# Fitting a nanobody to a helix-turn-helix protein

The target is a helix-turn-helix type 11 domain-containing protein from Bacteroidota. The site is a mostly helical surface, bordered by loops, where aromatic and aliphatic side chains lie among polar and charged ones.

Target sequence: MDELKPLDIAHRFIRRLHCESTGTRGELARHLGITPAWVNTYKNKIEELYKVNIQYCRKRETYFVSEDDRKKLPPPYLE

The binder is a nanobody, whose framework supports the loops CDR1, CDR2 and CDR3. Its residues are numbered sequentially, not by an antibody scheme.

Starting sequence: QVQLQESGGGLVQAGESLRLSCAASGGTSDIDGMGWFRQAPGKEREFVASIDVSDGSTYAMDFVKGRFTISRDNSKNTLYLQMNSLKPEDTAVYYCAALVIYLRRGRLVSSEYWGQGTQVTVSS

In silico complex, binder last:
């Protein structure tokens, strides 16, 4: 059992972006099962790969993307 | 696969400094983030500091701010932790970690890689 297994954490982040329901950085980290510090690394990677700008709305306590940028993200994974 | 090797731990007196190193090898161009974690006896592993490889931004926990500095030598794929003004409560095994985020069959996934740890002991 020494092999590392891929984790679907970044896709789960993207799914929550589509719903505009991520919570704060700390809440999102808890939902994803990662340290809050890794949230920024995932955010930066998603931005780089899909050429989007992920913003944070303090009033709604959620990360979000513009309407135009949402079209660049992969669709939510549904199983 | 990414392999991580820590070094630089040891026994020091309170108030002294140590510099930890973490050499990364294998697949290192794919690393998106690196960080340091620590685990004291009888405690859970805790995050200390991290660096984003793409933009060089760093984050450190409040309990080490002003005393510890994380940095990375881009040309050598080596992560450092400069530990100043060490206290007995900093005694722990320090682990280097790397995060790789990648596409697999159109799906964004990640892998975490860990070193074996290096012991830091700070006596009063």
């Amino acid at each position: 059992m020494d092999e590392l297994k891929p984790l679907d954490i970044a896709h789960r982040f993207i799914r929550r972006l589509h719903c505009e329901s991520t919570g704060t950085r700390g809440e999102l980290a808890r939902h994803l099962g990662i340290t809050p510090a890794w949230v920024n690394t995932y955010k930066n990677k998603i931005e780089e790969l899909y050429k989007v700008n992920i913003q944070y709305c303090r009033k709604r306590e959620t990360y979000f993307v513009s309407e135009d940028d949402r079209k660049k993200l992969p669709p939510p994974y549904l199983e | 696969q990414v392999q991580l090797q820590e070094s630089g731990g040891g026994l020091v007196q309170a108030g002294e400094s140590l510099r930890l190193s973490c050499a990364a090898s294998g697949g290192t161009s794919d690393i998106d983030g690196m960080g340091w974690f620590r685990q004291a006896p009888g405690k859970e592993r805790e995050f200390v500091a991290s660096i984003d490889v793409s933009d060089g931004s760093t984050y450190a926990m409040d309990f080490v701010k002003g005393r510890f500095t994380i940095s990375r030598d881009n040309s050598k794929n080596t992560l450092y932790l400069q530990m100043n003004s060490l206290k007995p409560e900093d005694t722990a095994v320090y682990y280097c970690a790397a995060l790789v985020i990648y596409l697999r069959r159109g799906r964004l996934v990640s892998s975490e890689y860990w070193g074996q740890g290096t012991q830091v002991t700070v006596s009063s």

All structures and binding effects here are computed, and nothing has been measured. Each variant is built from, and compared with, the best design so far, called the working design.

## CDR1 and CDR3 at the target's Lys45

D32S changes Asp32 in CDR1, which rests against the target's Lys45 and forms a salt bridge with it. The variant is expected to be a much stronger binder and becomes the working design. Ser32 only grazes the target's Thr41 and Lys45, so the contacts do not explain the gain. Possibly the salt bridge fails to repay the cost of stripping water from the aspartate.

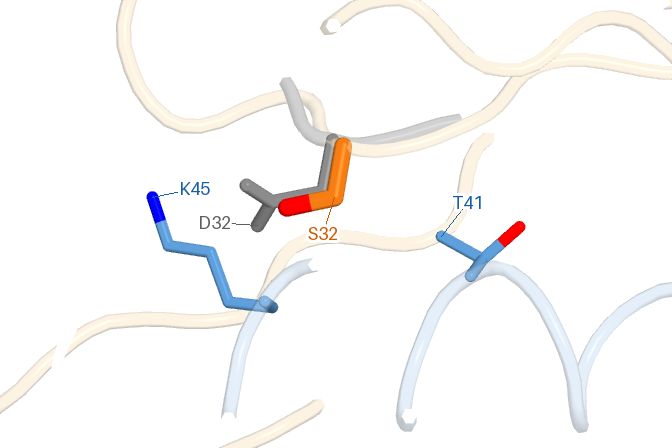
D32S beside Thr41 and Lys45, with the old side chain gray, the new one orange and these target residues blue. These views use one predicted model apiece and draw its polar contacts as dashes; a bond that most other predictions lack is treated as absent in the text.

I101F places an aromatic ring in CDR3, where Ile101 lies against the target's Thr41, Tyr42 and Lys45. Predicted binding is weaker, so isoleucine stays. Phe101 keeps the same partners, but the binder's Leu108 trades the target's His11 and Tyr50 for Lys45. The larger ring may disturb the seating of the whole loop.

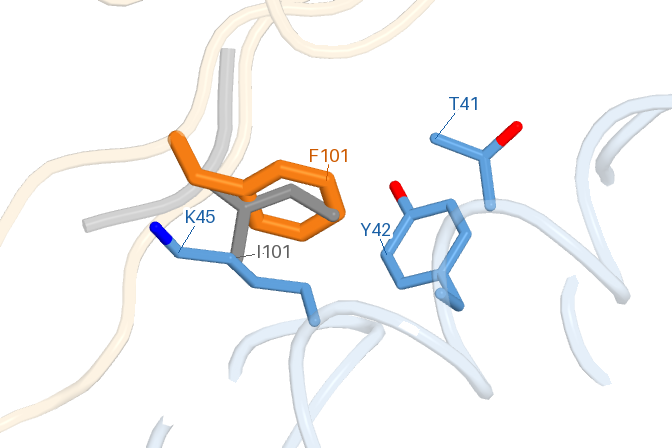
I101F with the target's Thr41, Tyr42 and Lys45.

## The edges of the interface

S54H enlarges a CDR2 serine that just brushes the target's Asn44. The change is predicted to be harmless but brings no gain, and it is not kept. His54 reaches the target's Glu48, a contact that may be too exposed to water to matter.

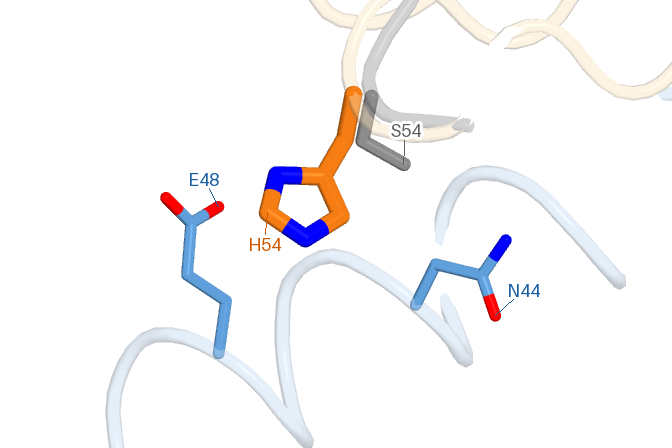
S54H near the target's Asn44 and Glu48.

In CDR3, V109S replaces a valine in marginal contact with the target's Asp8. The calculation disfavors it, and valine remains. Ser109 meets Asp8 just as lightly, so the contacts offer no explanation. Valine's branched side chain may help hold the loop's shape.

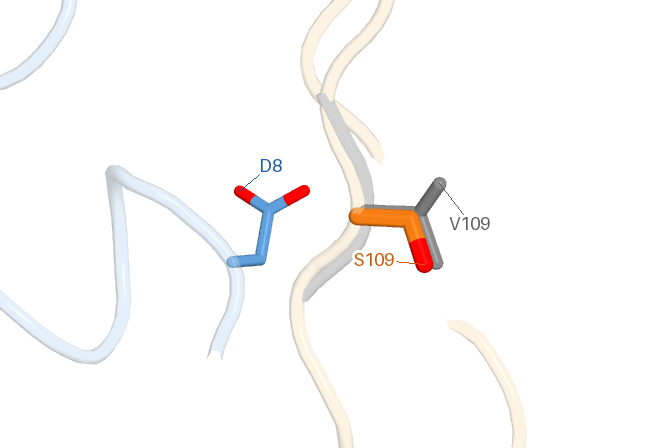
V109S next to the target's Asp8.

## CDR2 and CDR3 from the target's Asn44 to Asp8

D52G+L108Q alters two loops. Asp52 in CDR2 hydrogen-bonds to the target's Asn44, while Leu108 in CDR3 nestles against the target's Ala10, His11 and Tyr50 and makes a backbone hydrogen bond to His11. Predicted binding is far weaker, and the pair is dropped. The variant cannot be placed reliably on the target. Losing a hydrogen bond and putting an amide on a largely nonpolar patch could both contribute.

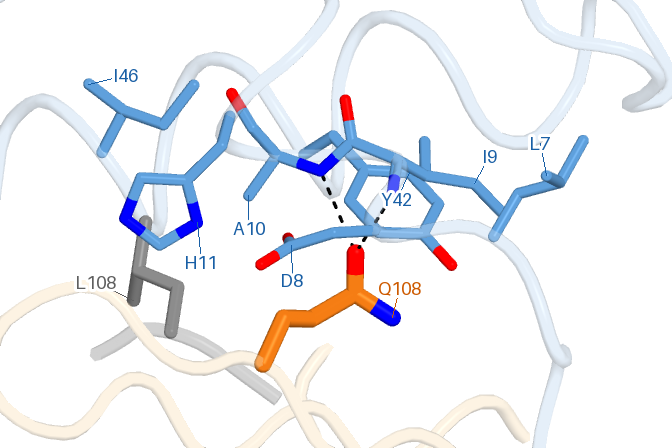
L108Q among target residues including Ala10, His11 and Ile46.

D52Y+S110N replaces the same partner of the target's Asn44, along with Ser110 in CDR3. That serine sits against the target's Tyr42 and hydrogen-bonds to it and to Asp8, also engaging Asp8 through its backbone. The combination is strongly disfavored and is set aside. Tyr52 lies along the target's Thr41, Asn44 and Lys45, bonding to the helix backbone and Glu48, and the binder's Tyr59 picks up the target's Arg25. However, Asn110 keeps only Tyr42, and the binder's Leu108 loses its packing with the target's His11 and Tyr50. The CDR3 losses seem to outweigh the CDR2 gains.

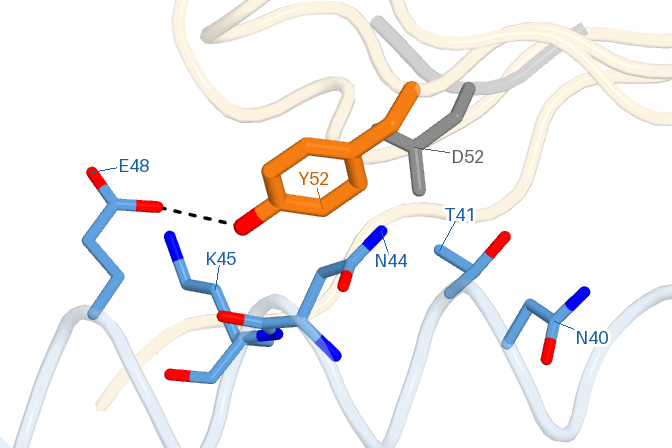
D52Y with the target's Thr41, Asn44, Lys45 and Glu48.

S110Y changes only the serine linking the target's Asp8 and Tyr42. This variant is expected to be a much weaker binder, so Ser110 stays. No dependable bound arrangement emerges, plausibly because a tyrosine cannot fit where a small hydroxyl side chain does.

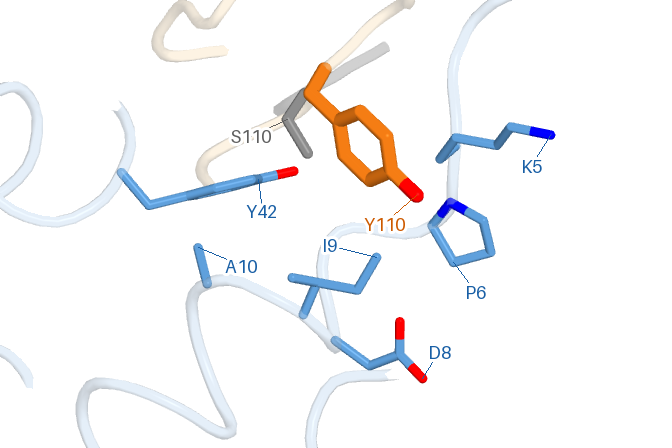
S110Y and nearby target residues, including Asp8 and Tyr42.

## Around the target's Trp38, Thr41 and Tyr42

D52N+L99M neutralizes the aspartate bonded to the target's Asn44 and replaces Leu99 of CDR3, which is tucked against the target's Trp38, Thr41 and Tyr42. Together they are predicted to be very harmful, and neither is kept. Asn52 bonds to Thr41 instead, the binder's Asp55 takes up Asn44, and Met99 retains only Trp38 and Tyr42. Either the lost charge or the altered shape could be responsible.

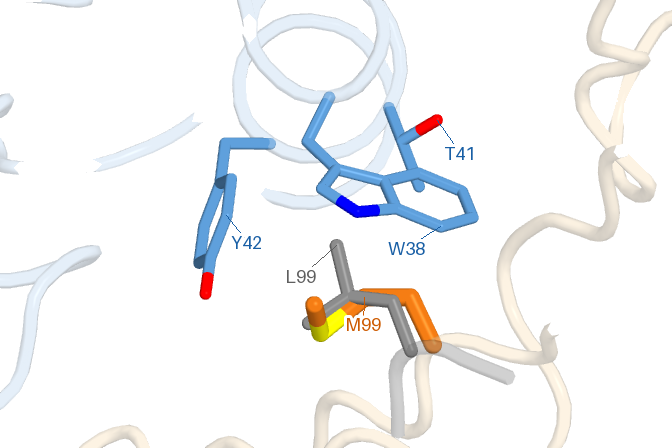
L99M against the target's Trp38, Thr41 and Tyr42.

L99S puts a small polar residue in place of the leucine covering those same target side chains. Predicted binding is much weaker, and leucine is retained. There is no trustworthy model of the complex, but serine probably leaves the aromatic surface poorly covered, giving up the benefit of hiding it from water.

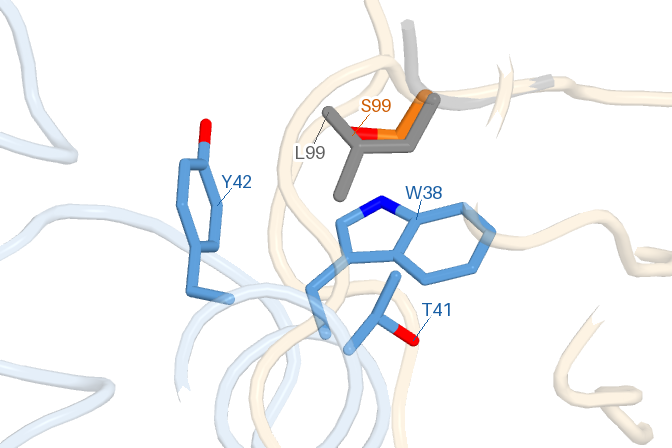
L99S laid onto the earlier design's pose, with the target's Trp38, Thr41 and Tyr42.

S32I+I101Y enlarges two binder residues facing the target's Thr41 and Lys45: Ser32 skims them, while Ile101 presses on them and on Tyr42. The calculation strongly disfavors the pair, leaving the working design unchanged. The variant's placement is uncertain. Crowding would fit the I101F result, though the two changes cannot be separated here.

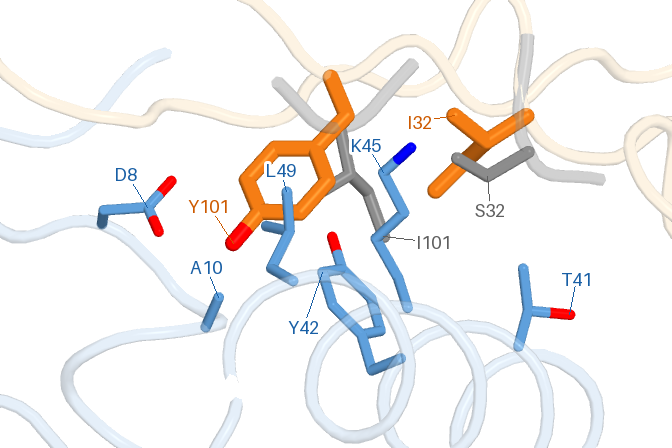
S32I+I101Y with target residues including Thr41, Tyr42 and Lys45.

I101Q+R107Y makes that same isoleucine polar and replaces Arg107 in CDR3, which here touches the target's Glu79 and hydrogen-bonds to its backbone. Predicted binding is far weaker, and both are discarded. Gln101 holds only the target's Lys45, and Tyr107 settles on the target's His11 and Pro74. The binder's Leu108 again leaves His11 and Tyr50 for Lys45. Lost nonpolar packing across CDR3 is a likely cause.

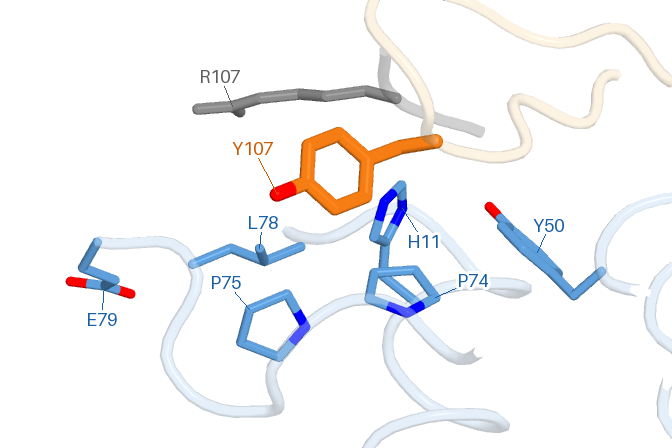
R107Y near the target's His11, Pro74 and Glu79.

## CDR2 beside the target's Ala37

S50A+Y59Q changes two CDR2 residues. Ser50 lightly touches the target's Ala37 and Trp38, and Tyr59 has no consistent partner in the working design. The pair is predicted to be helpful and joins D32S in the working design. Ala50 makes the same faint contacts, whereas Gln59 rests on Ala37 and hydrogen-bonds to its backbone and to the target's Arg25. A flexible amide that both donates and accepts hydrogen bonds may suit this spot, but alanine could also contribute.

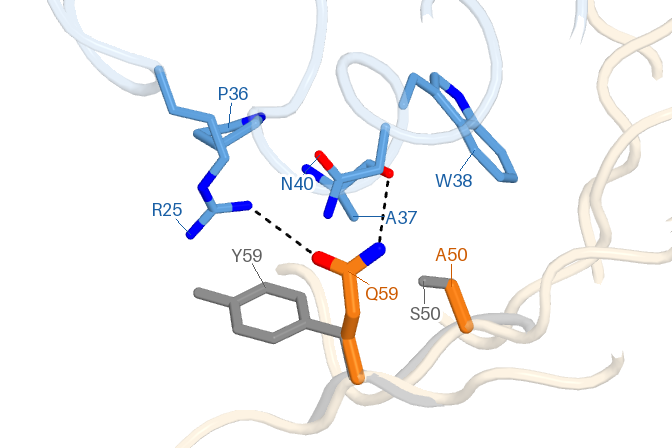
S50A+Y59Q with the target's Arg25, Ala37 and Trp38.

## CDR3 near the target's His11

L103T+L108G shrinks two CDR3 leucines. Leu103 touches the target's Leu49, and Leu108 covers the target's Ala10, His11 and Tyr50. The result is expected to be a much weaker binder and is not carried forward. Thr103 still meets Leu49, but Gly108 only skims the target's Asp8, Ala10 and His11, and the binder's Arg107 shifts from the target's Tyr77 to Leu78. Glycine probably leaves a gap and loosens the loop, although threonine's share is unknown.

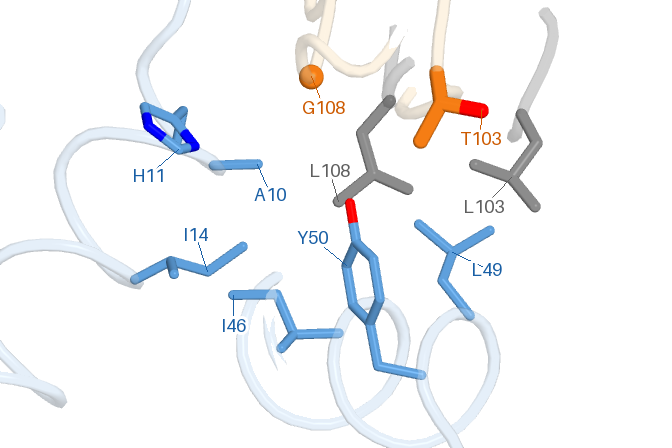
L103T+L108G with the target's Ala10, His11, Leu49 and Tyr50.

G33E+R107P replaces Gly33 in CDR1, in slight contact with the target's Trp38 and Thr41, and Arg107, which now lies against the target's His11 and Tyr77. The changes are predicted to be very harmful and are dropped. No reliable complex is available to inspect. Glutamate may force a charge into a tight space, and proline may bend CDR3 unfavorably.

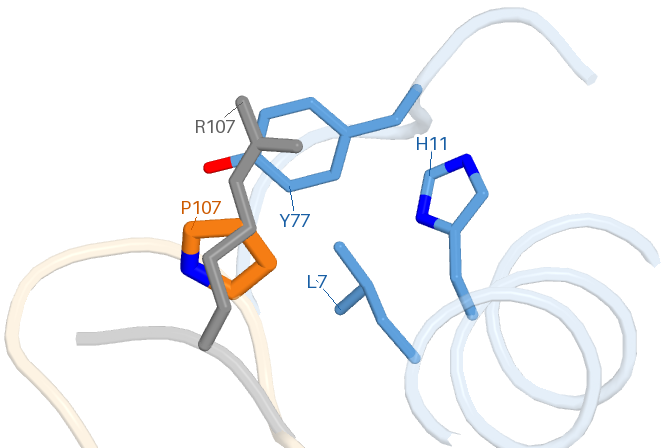
R107P beside the target's Leu7, His11 and Tyr77.

## The target's Ala37, Trp38 and surrounding contacts

Q59H+L99M replaces the glutamine bonded to the target's Arg25 and Ala37, and the leucine on the target's Trp38, Thr41 and Tyr42. Predicted binding is much weaker, so the working design stands. His59 touches Ala37 but loses the hydrogen bonds, Met99 keeps leucine's partners, and the binder's Arg107 leaves the target's Tyr77. The missing bonds are a plausible cause, yet L99M also appears in an earlier disfavored pair.

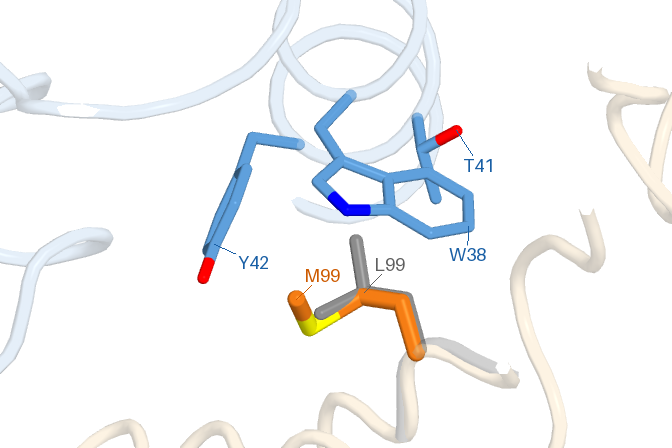
L99M facing the target's Trp38, Thr41 and Tyr42.

Q59Y+I101F returns that glutamine to tyrosine and again replaces the isoleucine on the target's Thr41, Tyr42 and Lys45. It is strongly disfavored by the calculation and is not adopted. Tyr59 contacts the target's Arg25, Pro36 and Ala37 without hydrogen bonds, Phe101 keeps isoleucine's partners, and framework Phe47 gains the target's Thr35. The binder's Leu108 slides from the target's His11 and Tyr50 to Lys45 and Leu49, and Ser110 loses its backbone bond to the target's Asp8. The loop shift seen with I101F alone probably compounds the loss of glutamine's bonds.

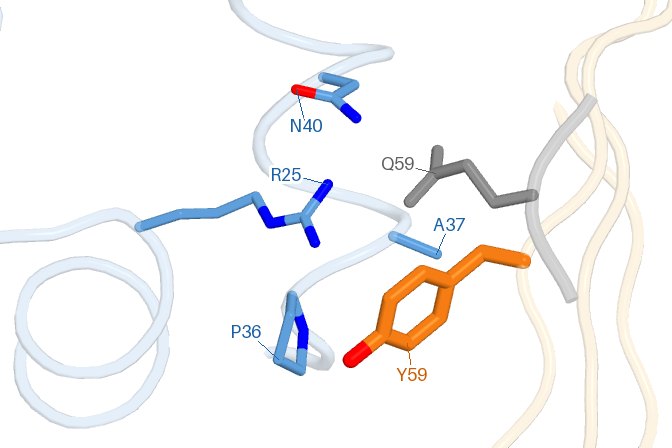
Q59Y with the target's Arg25, Pro36 and Ala37.

L103M+E112R alters CDR3 where Leu103 meets the target's Leu49 and Glu112 hydrogen-bonds to the target's Trp38. The variant is expected to be a far weaker binder and is rejected. Its position on the target is unresolved. Arginine cannot accept a hydrogen bond from tryptophan's ring NH as glutamate can, which may explain the result, though methionine is not tested alone.

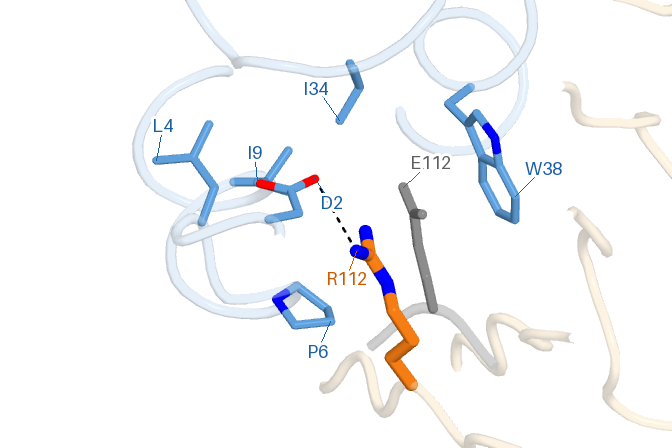
E112R among target residues including Ile9, Ile34 and Trp38.

G35L+R107I replaces Gly35 in CDR1, which just reaches the target's Trp38, and the arginine on the target's His11 and Tyr77. Predicted binding is much weaker, and neither change is kept. Leu35 makes fuller contact with Trp38, while Ile107 keeps His11 but loses Tyr77. Leucine may crowd the tryptophan, or isoleucine may lack the reach needed.

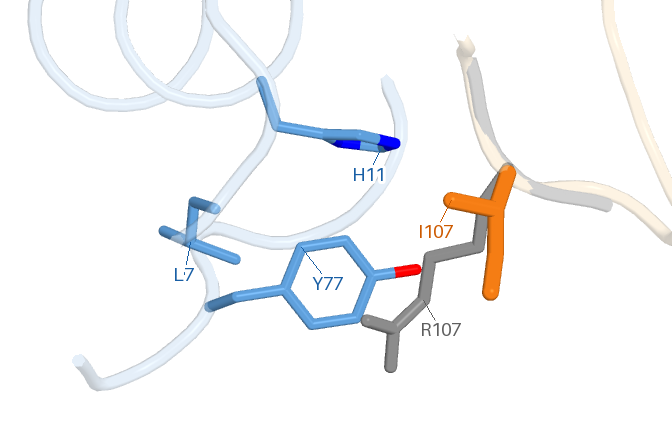
R107I with the target's Leu7, His11 and Tyr77.

## The whole interface

The best design overall is D32S+S50A+Y59Q. It is expected to be a much stronger binder than the starting nanobody, and its interface is modelled with confidence.

Final sequence: QVQLQESGGGLVQAGESLRLSCAASGGTSDISGMGWFRQAPGKEREFVAAIDVSDGSTQAMDFVKGRFTISRDNSKNTLYLQMNSLKPEDTAVYYCAALVIYLRRGRLVSSEYWGQGTQVTVSS

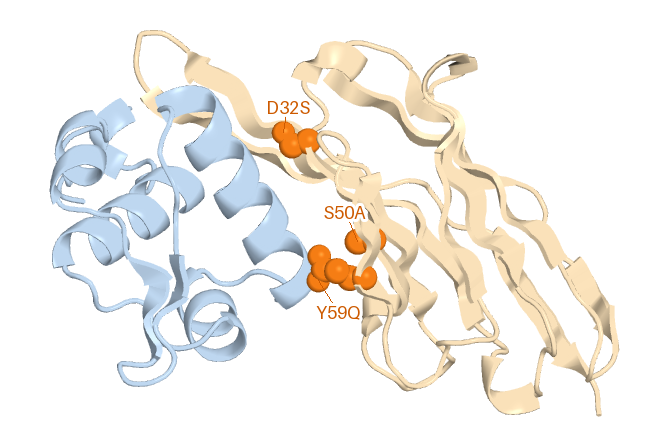
The final complex, with the target pale blue, the binder pale orange and side chains that differ from the start as orange spheres.

The predictions favor an interface carried by aliphatic side chains in CDR3: Leu99 on the target's Trp38, Thr41 and Tyr42, Ile101 on its Thr41, Tyr42 and Lys45, and Leu108 on its Ala10, His11 and Tyr50. Leu103 covers the target's Leu49, and the long Arg107 spans its His11 and Tyr77. Framework Phe37 and Phe47, never varied, add contact around the target's Thr35, Ala37 and Trp38.

Around this core, they favor well-placed hydrogen-bonding groups: a small Ser110 for the target's Asp8 and Tyr42, Gln59 for its Arg25 and Ala37 backbone, Asp52 for its Asn44, and Glu112 for its Trp38. In the binder, serine is preferred to aspartate at 32, despite the lost salt bridge, and valine to serine at 109.

Single changes argue against aromatic bulk at binder positions 101 and 110 and a small polar residue at 99. Evidence at the other varied contact positions comes from pairs and is less certain, but it suggests leaving glycine at 33 and 35. The predictions also favor keeping the binder's Leu108 against the target's His11 and Tyr50: every variant that loses this packing is disfavored, whatever contacts it gains elsewhere.